# Mutating an antibody Fv against a SWIM-type domain-containing protein

The target is a SWIM-type domain-containing protein from unclassified Candidatus Bathyarchaeota, or possibly one domain of it.

Target (residues written without a prefix): MPLDRMIEKARRLLEKGRVEQVGEGVYNVVGDHGTYVVARSFDGTVSCSCPGFVKKRMCSHSLAVILLNRGFNLSATKGKS

Starting Fv (heavy chain H: and light chain L:, each numbered sequentially): VH: QVQLQESGPGLVKPSETLSLTCTVSGFSVSSYDLHWVRQAPGKGLEWLGVIDAEESTAYNTPFTSRLTISVDTSKNQFSLKLSSVTAADTAVYYCARQDGNYLAHWGQGTLVTVSS VL: EIVLTQSPDFQSVTPKEKVTITCRASQSLINVLHWYQQKPDQSPKLLIKHASTLLSGIPSRFSGSGSGTDFTLTINSLEAEDAATYYCQQFVQLPLTFGQGTKLEIK

A model of the two together, with the target as the first chain:
Amino acid sequence: MPLDRMIEKARRLLEKGRVEQVGEGVYNVVGDHGTYVVARSFDGTVSCSCPGFVKKRMCSHSLAVILLNRGFNLSATKGKS
Amino acid sequence: QVQLQESGPGLVKPSETLSLTCTVSGFSVSSYDLHWVRQAPGKGLEWLGVIDAEESTAYNTPFTSRLTISVDTSKNQFSLKLSSVTAADTAVYYCARQDGNYLAHWGQGTLVTVSS
Amino acid sequence: EIVLTQSPDFQSVTPKEKVTITCRASQSLINVLHWYQQKPDQSPKLLIKHASTLLSGIPSRFSGSGSGTDFTLTINSLEAEDAATYYCQQFVQLPLTFGQGTKLEIK
């Protein structure tokens, strides 16, 4: 998946309230087909329990957590879907 | 309503490829993450791998070079192939559907014996 | 990889007694730990998700507790049909891992 599409999916996850913090540096992310755990380690790296993360070390779920933690409001709160 | 059923040969010769199919009903294989888990006789459960709805796969470390999980949407099935089998691969093989972040639906399991 | 260690490996128990099975994780799971029951010649059955949430149809004598690294499955008053092997399982990261199992038998 191209990076642009992955970022847009991450924005939609945030916009739709699908990212929930469930502990220190630990998030549940409700995807279209499953729920995944994203963990942020002390050095700022993130991991995700989804299959797509294993090889690429990046996915829309991990990006959503990275964007959320940077205080970046990517929802396009003007009603974009 | 949700059902999963494993099928395939019960006996496989050493060095050959173990091939299993999971046929599902009550849901589409393209809509859920789907897992294979095995259990050697008298032993515990061992996760083998997963295929997601976008057909991305992840495999348990010992199996990365031998294991292939694939889906056939037209038949509503997903499959496991494990190459170069030995007696250590003798086990009951289960397919399972992921709901959320847990495995709530399992097939009944099929025993595969690797023997000359 | 996350290692799950169950205790005990085996327990012979009198009906109506309280049974406690523990699962210890090599790193924090928060609450993303699940308990399965497996009777002889059957597939695993999910009993408890997220450490403490009973699945529909599971008898209320089963309960789960814990968070982080230490988790407990409790059977408050053991019934004969509870003779089975019990597994904990984490879904925090891939590869998914199971505890080695706890076999319960009825005296």

Every structure and binding outcome here is a prediction drawn from a computed model of the interface, and none has been measured.

## Round 1: H:N101P

In CDR-H3, H:N101 rests against the target's T35. Is the H:N101P variant predicted to be a stronger or weaker binder than the starting design?

Weaker, so the start remains the incumbent, the design to beat. The variant cannot be placed reliably on the target. Proline restricts the backbone, and may disturb the neighbouring backbone hydrogen bond between H:G100 and T35.

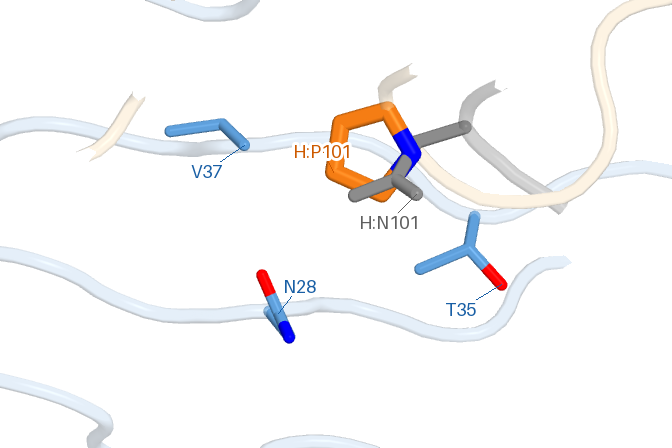
H:N101P is shown near N28, T35 and V37, with the old side chain gray, the new one orange and target residues blue. Each close-up shows one of several predicted models, with close polar atoms joined by dashes; the text counts only contacts that most of the models share.

## Round 2: H:S56N/L:F91S

H:S56 in CDR-H2 lies against P51, while L:F91 in CDR-L3 only grazes V37 and S49. Would you expect H:S56N/L:F91S to help this binder engage the target?

Yes, it is predicted to help, and both mutations enter the incumbent. H:N56 touches G52 as well as P51, while L:S91 stays at the margin. Asparagine's extra reach may suit this helical patch, but the gain cannot be assigned to either mutation alone.

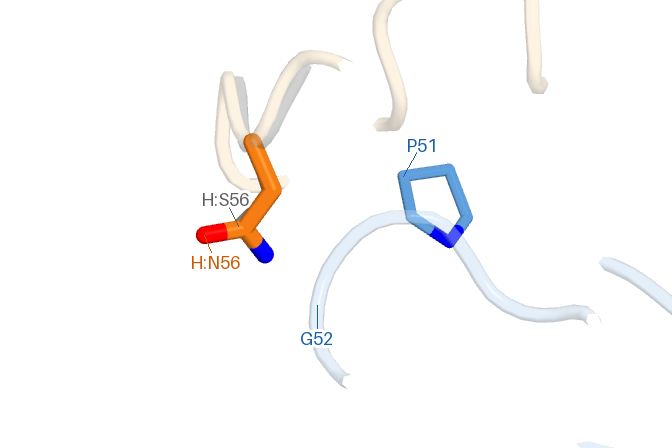
H:S56N is shown with the target's P51 and G52.

## Round 3: H:S31Y/H:A58E

The backbone of H:S31 in CDR-H1 hydrogen-bonds to the target histidine H33, and H:A58 in CDR-H2 sits against P51 and V54. Good or bad for predicted binding: H:S31Y/H:A58E?

Very bad, and the incumbent stays. No trustworthy pose emerges to explain why. Glutamate could be costly beside two nonpolar residues, or the bulky tyrosine could disrupt the fit around H33.

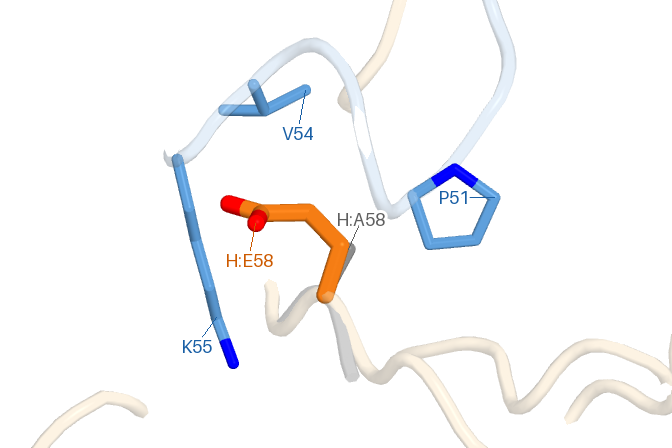
H:A58E appears beside the target's P51, V54 and K55.

## Round 4: L:V92F

L:V92 in CDR-L3 makes only glancing contact with V37 and S49. Is the L:V92F variant a stronger or weaker binder than the incumbent?

Much stronger, by prediction, and it becomes the incumbent. L:F92 settles against V26 and V37, although L:I30 eases away from V22. The broad aromatic ring probably covers these nonpolar strand residues in a way that the short valine cannot.

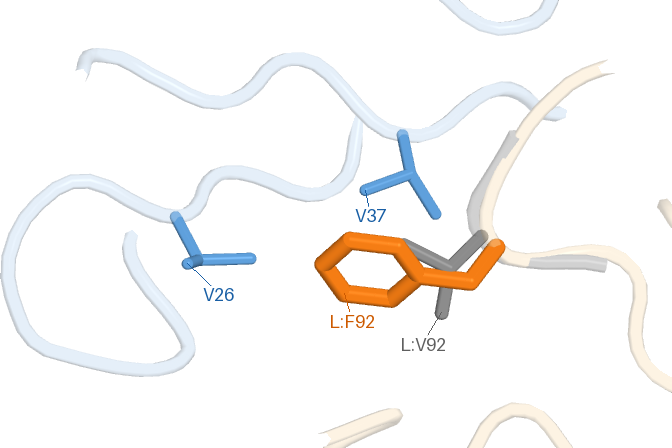
L:V92F is shown with the target's V26 and V37.

## Round 5: H:A53N/H:N56I

Within CDR-H2, H:A53 touches the target's H33, and H:N56 meets P51 and G52. Would you expect H:A53N/H:N56I to improve engagement?

No, it is predicted to hinder engagement severely, and neither mutation is kept. Both positions retain their partners and L:L94 gains contact with V54, but H:D33 loses its packing against Y36. The interface may shift to accommodate either new side chain.

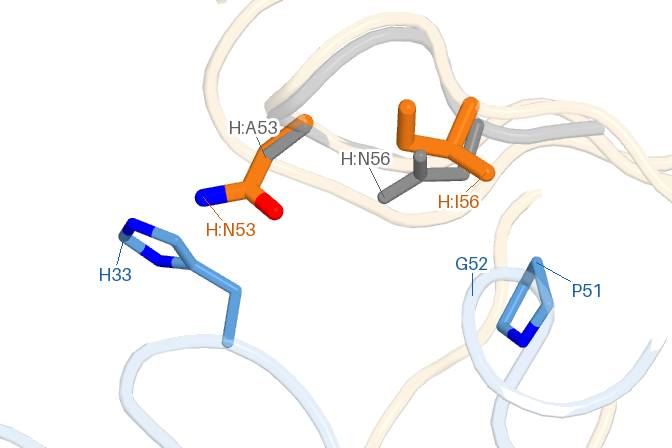
H:A53N/H:N56I appears with the target's H33, P51 and G52.

## Round 6: H:N56L

Here H:N56, which lies against P51 and G52, changes alone to a nonpolar residue of similar size. Is H:N56L good or bad for binding?

Very bad in the model, so asparagine stays. Leucine keeps G52 but loses P51, and H:D33 again loses its packing against Y36. This single change suggests that asparagine's polarity or flat amide shape matters here.

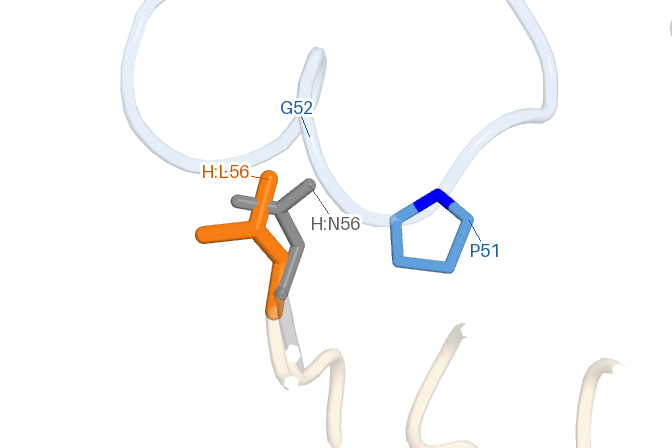
H:N56L is drawn beside the target's P51 and G52.

## Round 7: H:V50T/H:N56Y

H:V50 in CDR-H2 shares P51 with H:N56, which also touches G52. Does the model make H:V50T/H:N56Y a stronger or weaker binder than the incumbent?

Far weaker, and the pair is dropped. Yet both positions keep their contacts, and H:Y56 also touches and hydrogen-bonds to the target's K56. Elsewhere, L:I30 gains V22 and L:L94 gains P51. These additions do not explain the loss. A polar threonine against proline, or strain from fitting tyrosine, might outweigh them.

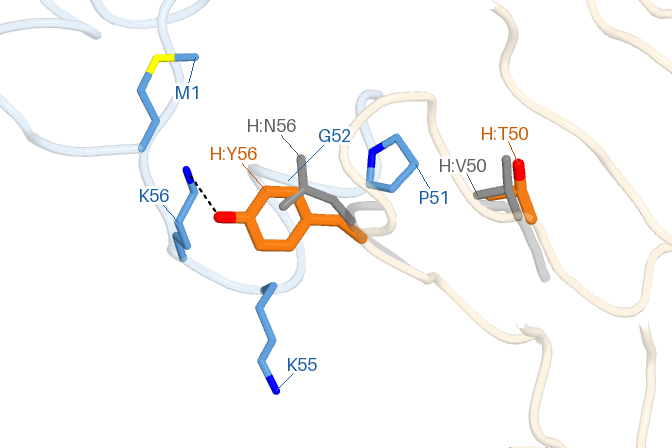
H:V50T/H:N56Y appears among the target's M1, P51, G52, K55 and K56.

## Round 8: L:L94M

L:L94 in CDR-L3 leans on S49, a target loop residue. Would you expect L:L94M to help the binder engage?

No, engagement is expected to suffer, so leucine remains. Methionine contacts P51 in place of S49, and the packing between H:D33 and Y36 is lost. The longer, more flexible side chain may favor an arrangement that suits the heavy chain less well.

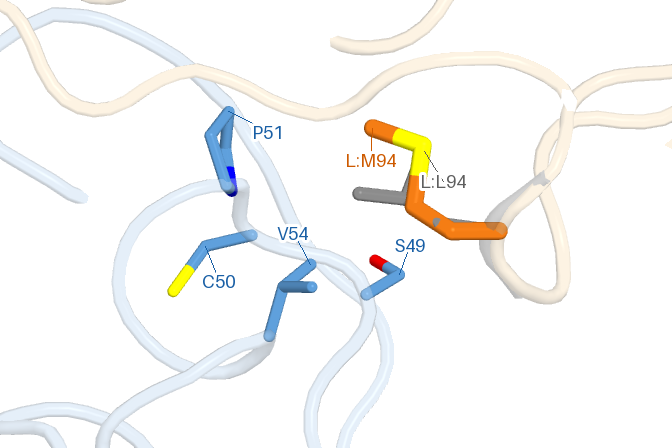
L:L94M is shown with the target's S49, C50, P51 and V54.

## Round 9: L:I30L

In the incumbent, L:I30 of CDR-L1 just brushes the strand residues V22, G23 and V26. Good or bad for predicted binding: L:I30L?

Bad, and isoleucine is retained. Leucine makes fuller contact with V22 and V26, so the contacts offer no clear explanation. Moving the side chain's branch point may carry a cost within the antibody loop.

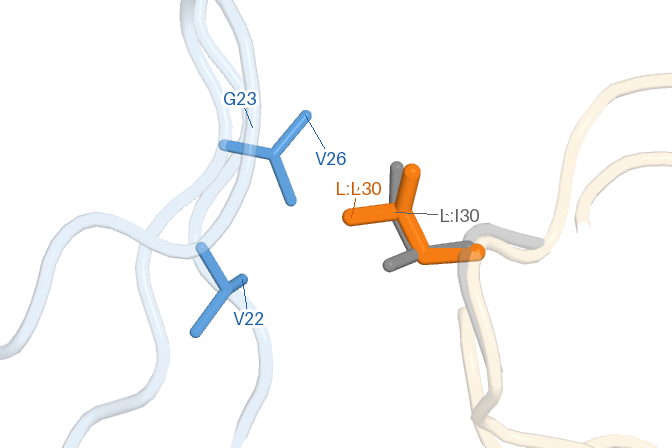
L:I30L appears beside the target's V22, G23 and V26.

## Round 10: H:Y32R/H:A58L

H:Y32 in CDR-H1 scarcely reaches the target's H33, while H:A58 nestles against P51 and V54. Is H:Y32R/H:A58L a stronger or weaker binder than the incumbent?

It is predicted to be far weaker and is set aside. H:R32 remains peripheral, and H:L58 keeps V54 but loses P51, which L:L94 now touches. Leucine may be too large for alanine's space, though the arginine's charge could also contribute.

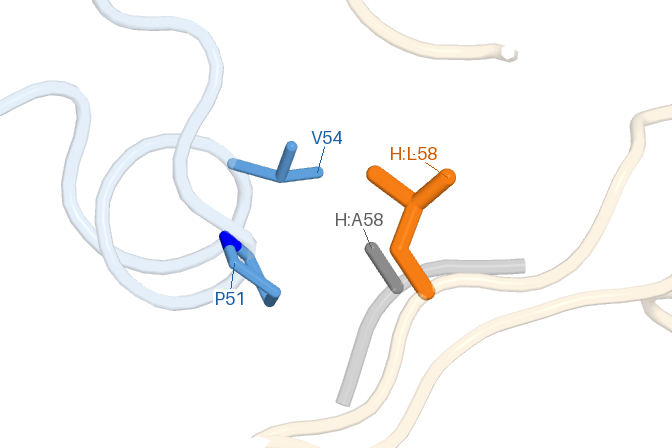
H:A58L is drawn with the target's P51 and V54.

## Round 11: L:F92A

The ring of L:F92 covers V26 and V37. Would you expect L:F92A, which leaves only a methyl group, to help engagement?

No, it is predicted to hinder it, and phenylalanine stays. Alanine merely skims V37 and S49. L:I30 regains V22, while H:D33 loses its packing against Y36. Uncovering the two target valines is the likely cost of removing the ring.

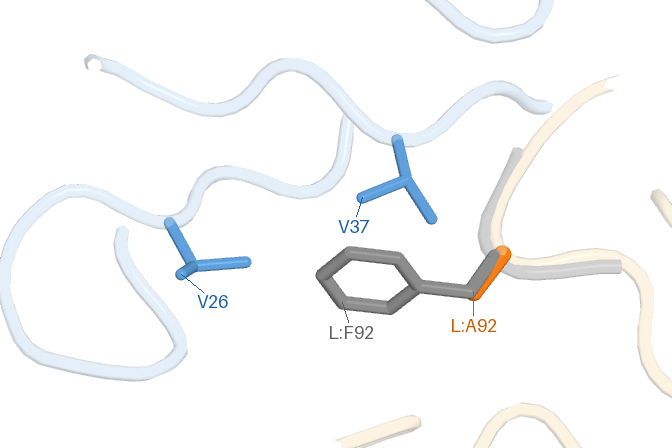
L:F92A appears with the target's V26 and V37.

## Round 12: H:Y32H/H:V50L

H:Y32 has only faint contact with the target's H33, whereas H:V50 presses on P51. Is H:Y32H/H:V50L good or bad for binding?

Very bad, as computed, and the incumbent holds. Both new residues keep the same partners, but H:D33 loses its packing against Y36. A larger side chain at H:50 could crowd P51, although this round alone cannot separate the two mutations.

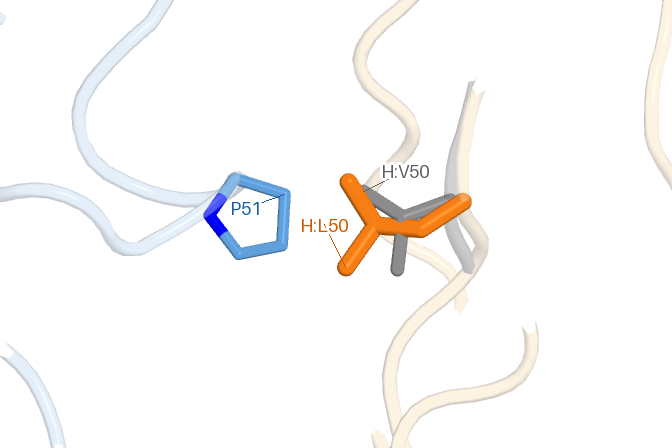
H:V50L is shown next to the target's P51.

## Round 13: H:T57A/L:F92M

H:T57 in CDR-H2 lies at the fringe of P51, and L:F92 rests on V26 and V37. Is H:T57A/L:F92M predicted to bind more strongly or more weakly than the incumbent?

More weakly, so neither mutation carries forward. H:A57 stays at the fringe, methionine still reaches both valines, and L:I30 regains V22. A flexible chain may cover the patch less well than a ring, but losing the threonine could matter too.

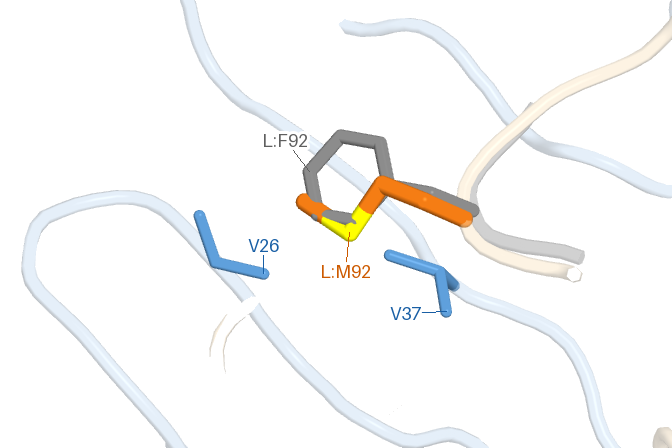
L:F92M is drawn beside the target's V26 and V37.

## Round 14: H:E54D/L:I30V

H:E54 in CDR-H2 forms a salt bridge with K9 on a target helix, and L:I30 lightly touches V22, G23 and V26. Would you expect H:E54D/L:I30V to help engagement?

No, predicted engagement seems about the same, and the incumbent stays. The shorter H:D54 has no stable target contact, while L:V30 settles against V22 and V26, and L:F92 adds A39. The salt bridge may contribute little, or the new packing may offset its loss.

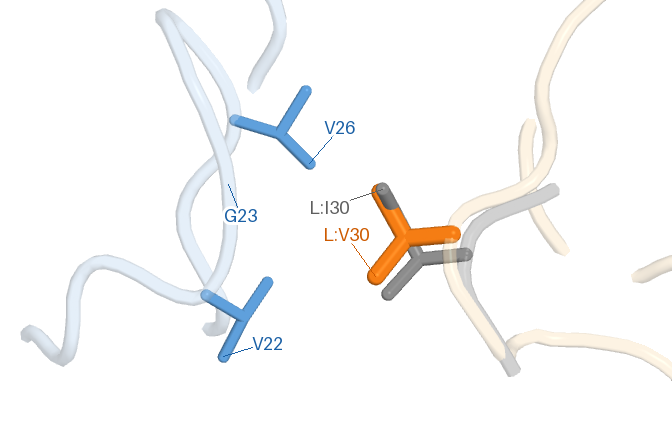
L:I30V is shown with the target's V22, G23 and V26.

## Round 15: H:A53S/L:F92I

H:A53 sits against the target's H33, and L:F92 spans V26 and V37. Good or bad for predicted binding: H:A53S/L:F92I?

Very bad, and both are discarded. Serine keeps H33 and L:I30 regains V22, but L:I92 holds only V37. Losing V26 fits the idea that this patch prefers a broad ring, though the added hydroxyl at H:53 may share the blame.

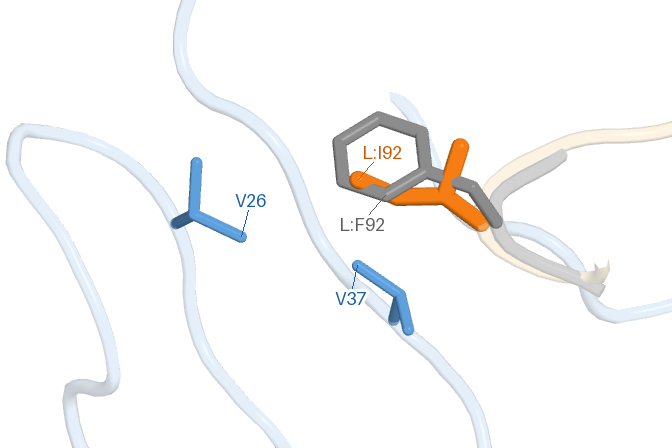
L:F92I appears near the target's V26 and V37.

## Round 16: L:S91N

L:S91 makes only slight contact with V37 and S49. Is the L:S91N variant a stronger or weaker binder than the incumbent?

Neither: it is predicted to be about on par, and serine is kept. Asparagine engages those residues just as lightly, which suggests that either small polar side chain fits here without doing much at the interface.

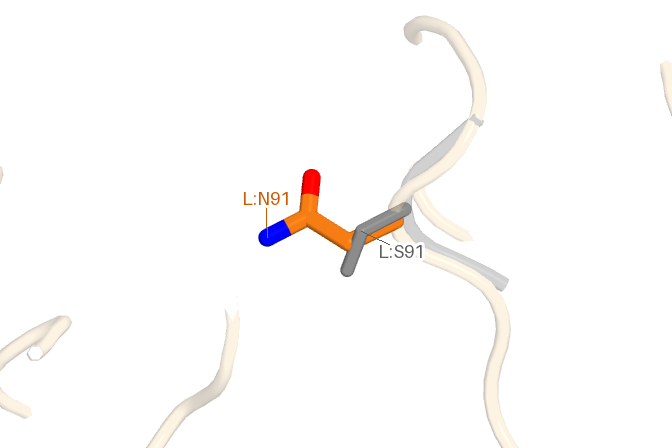
L:S91N is shown with no target residue close enough to be drawn.

## Round 17: H:Y32H

H:Y32, which only grazes the target's H33, now changes alone. Is H:Y32H good or bad for binding?

Neither good nor bad in the model, so the incumbent stands. Histidine keeps the same marginal contact. Its neutrality here points to H:V50L as the likely cause of the large loss in round 12.

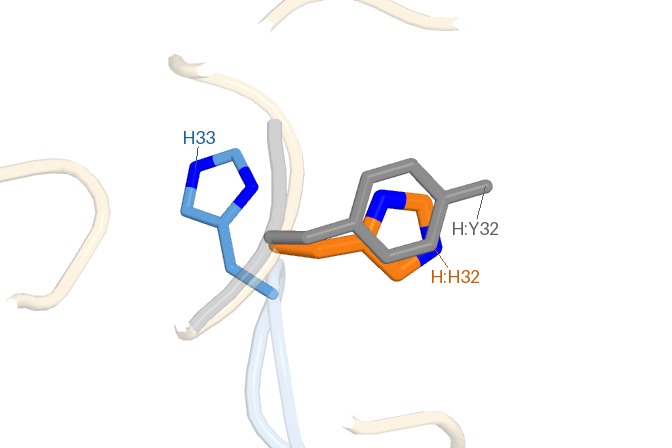
H:Y32H is drawn beside the target's H33.

## The final design: H:S56N/L:F91S/L:V92F

The best design overall is the incumbent from round 4, which is predicted to bind far better than the start.

Final Fv: VH: QVQLQESGPGLVKPSETLSLTCTVSGFSVSSYDLHWVRQAPGKGLEWLGVIDAEENTAYNTPFTSRLTISVDTSKNQFSLKLSSVTAADTAVYYCARQDGNYLAHWGQGTLVTVSS VL: EIVLTQSPDFQSVTPKEKVTITCRASQSLINVLHWYQQKPDQSPKLLIKHASTLLSGIPSRFSGSGSGTDFTLTINSLEAEDAATYYCQQSFQLPLTFGQGTKLEIK

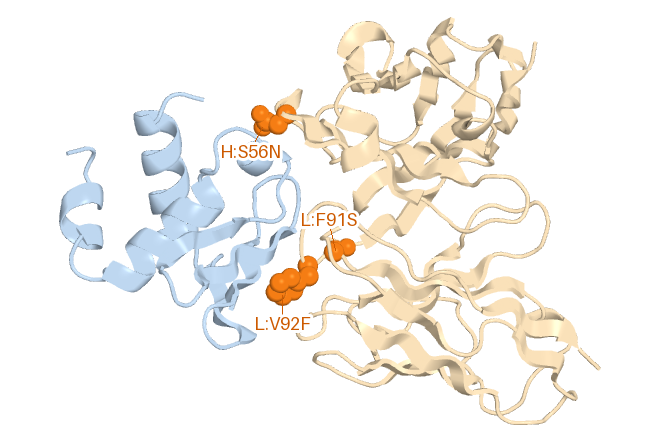
The whole final complex is shown with the target pale blue, the binder pale orange and the side chains of H:S56N/L:F91S/L:V92F as orange spheres.

## What this target wants from a binder

The predictions favor phenylalanine at L:92, covering the nonpolar strand residues V26 and V37. Valine and alanine are poorer there, as are the paired variants carrying methionine or isoleucine. Nearby, L:V32 also contacts V37, and leucine at L:94, against S49, is preferred to methionine.

Around P51, G52 and V54, the models favor compact side chains: valine at H:50, asparagine at H:56 and alanine at H:58, with H:D52 also touching P51. Leucine at H:56 is clearly disfavored. Variants with added bulk or polarity at H:50 or H:58 also fare badly, although that evidence comes from paired mutations.

The favored design also keeps hydrogen bonds from H:S31 to H33, H:D33 to Y36 and H:G100 to T35, along with a small H:A53 against H33. The predictions argue against proline at H:101 and against loosening H:D33 from Y36, a feature of several weaker variants.

There is more freedom at the edges, where histidine at H:32 and asparagine at L:91 are tolerated, as is losing the K9 salt bridge when H:E54D comes with L:I30V. Extra contact is no guarantee of a gain, as L:I30L shows. The predictions favor covering the target's valine patch while preserving the close fit around P51.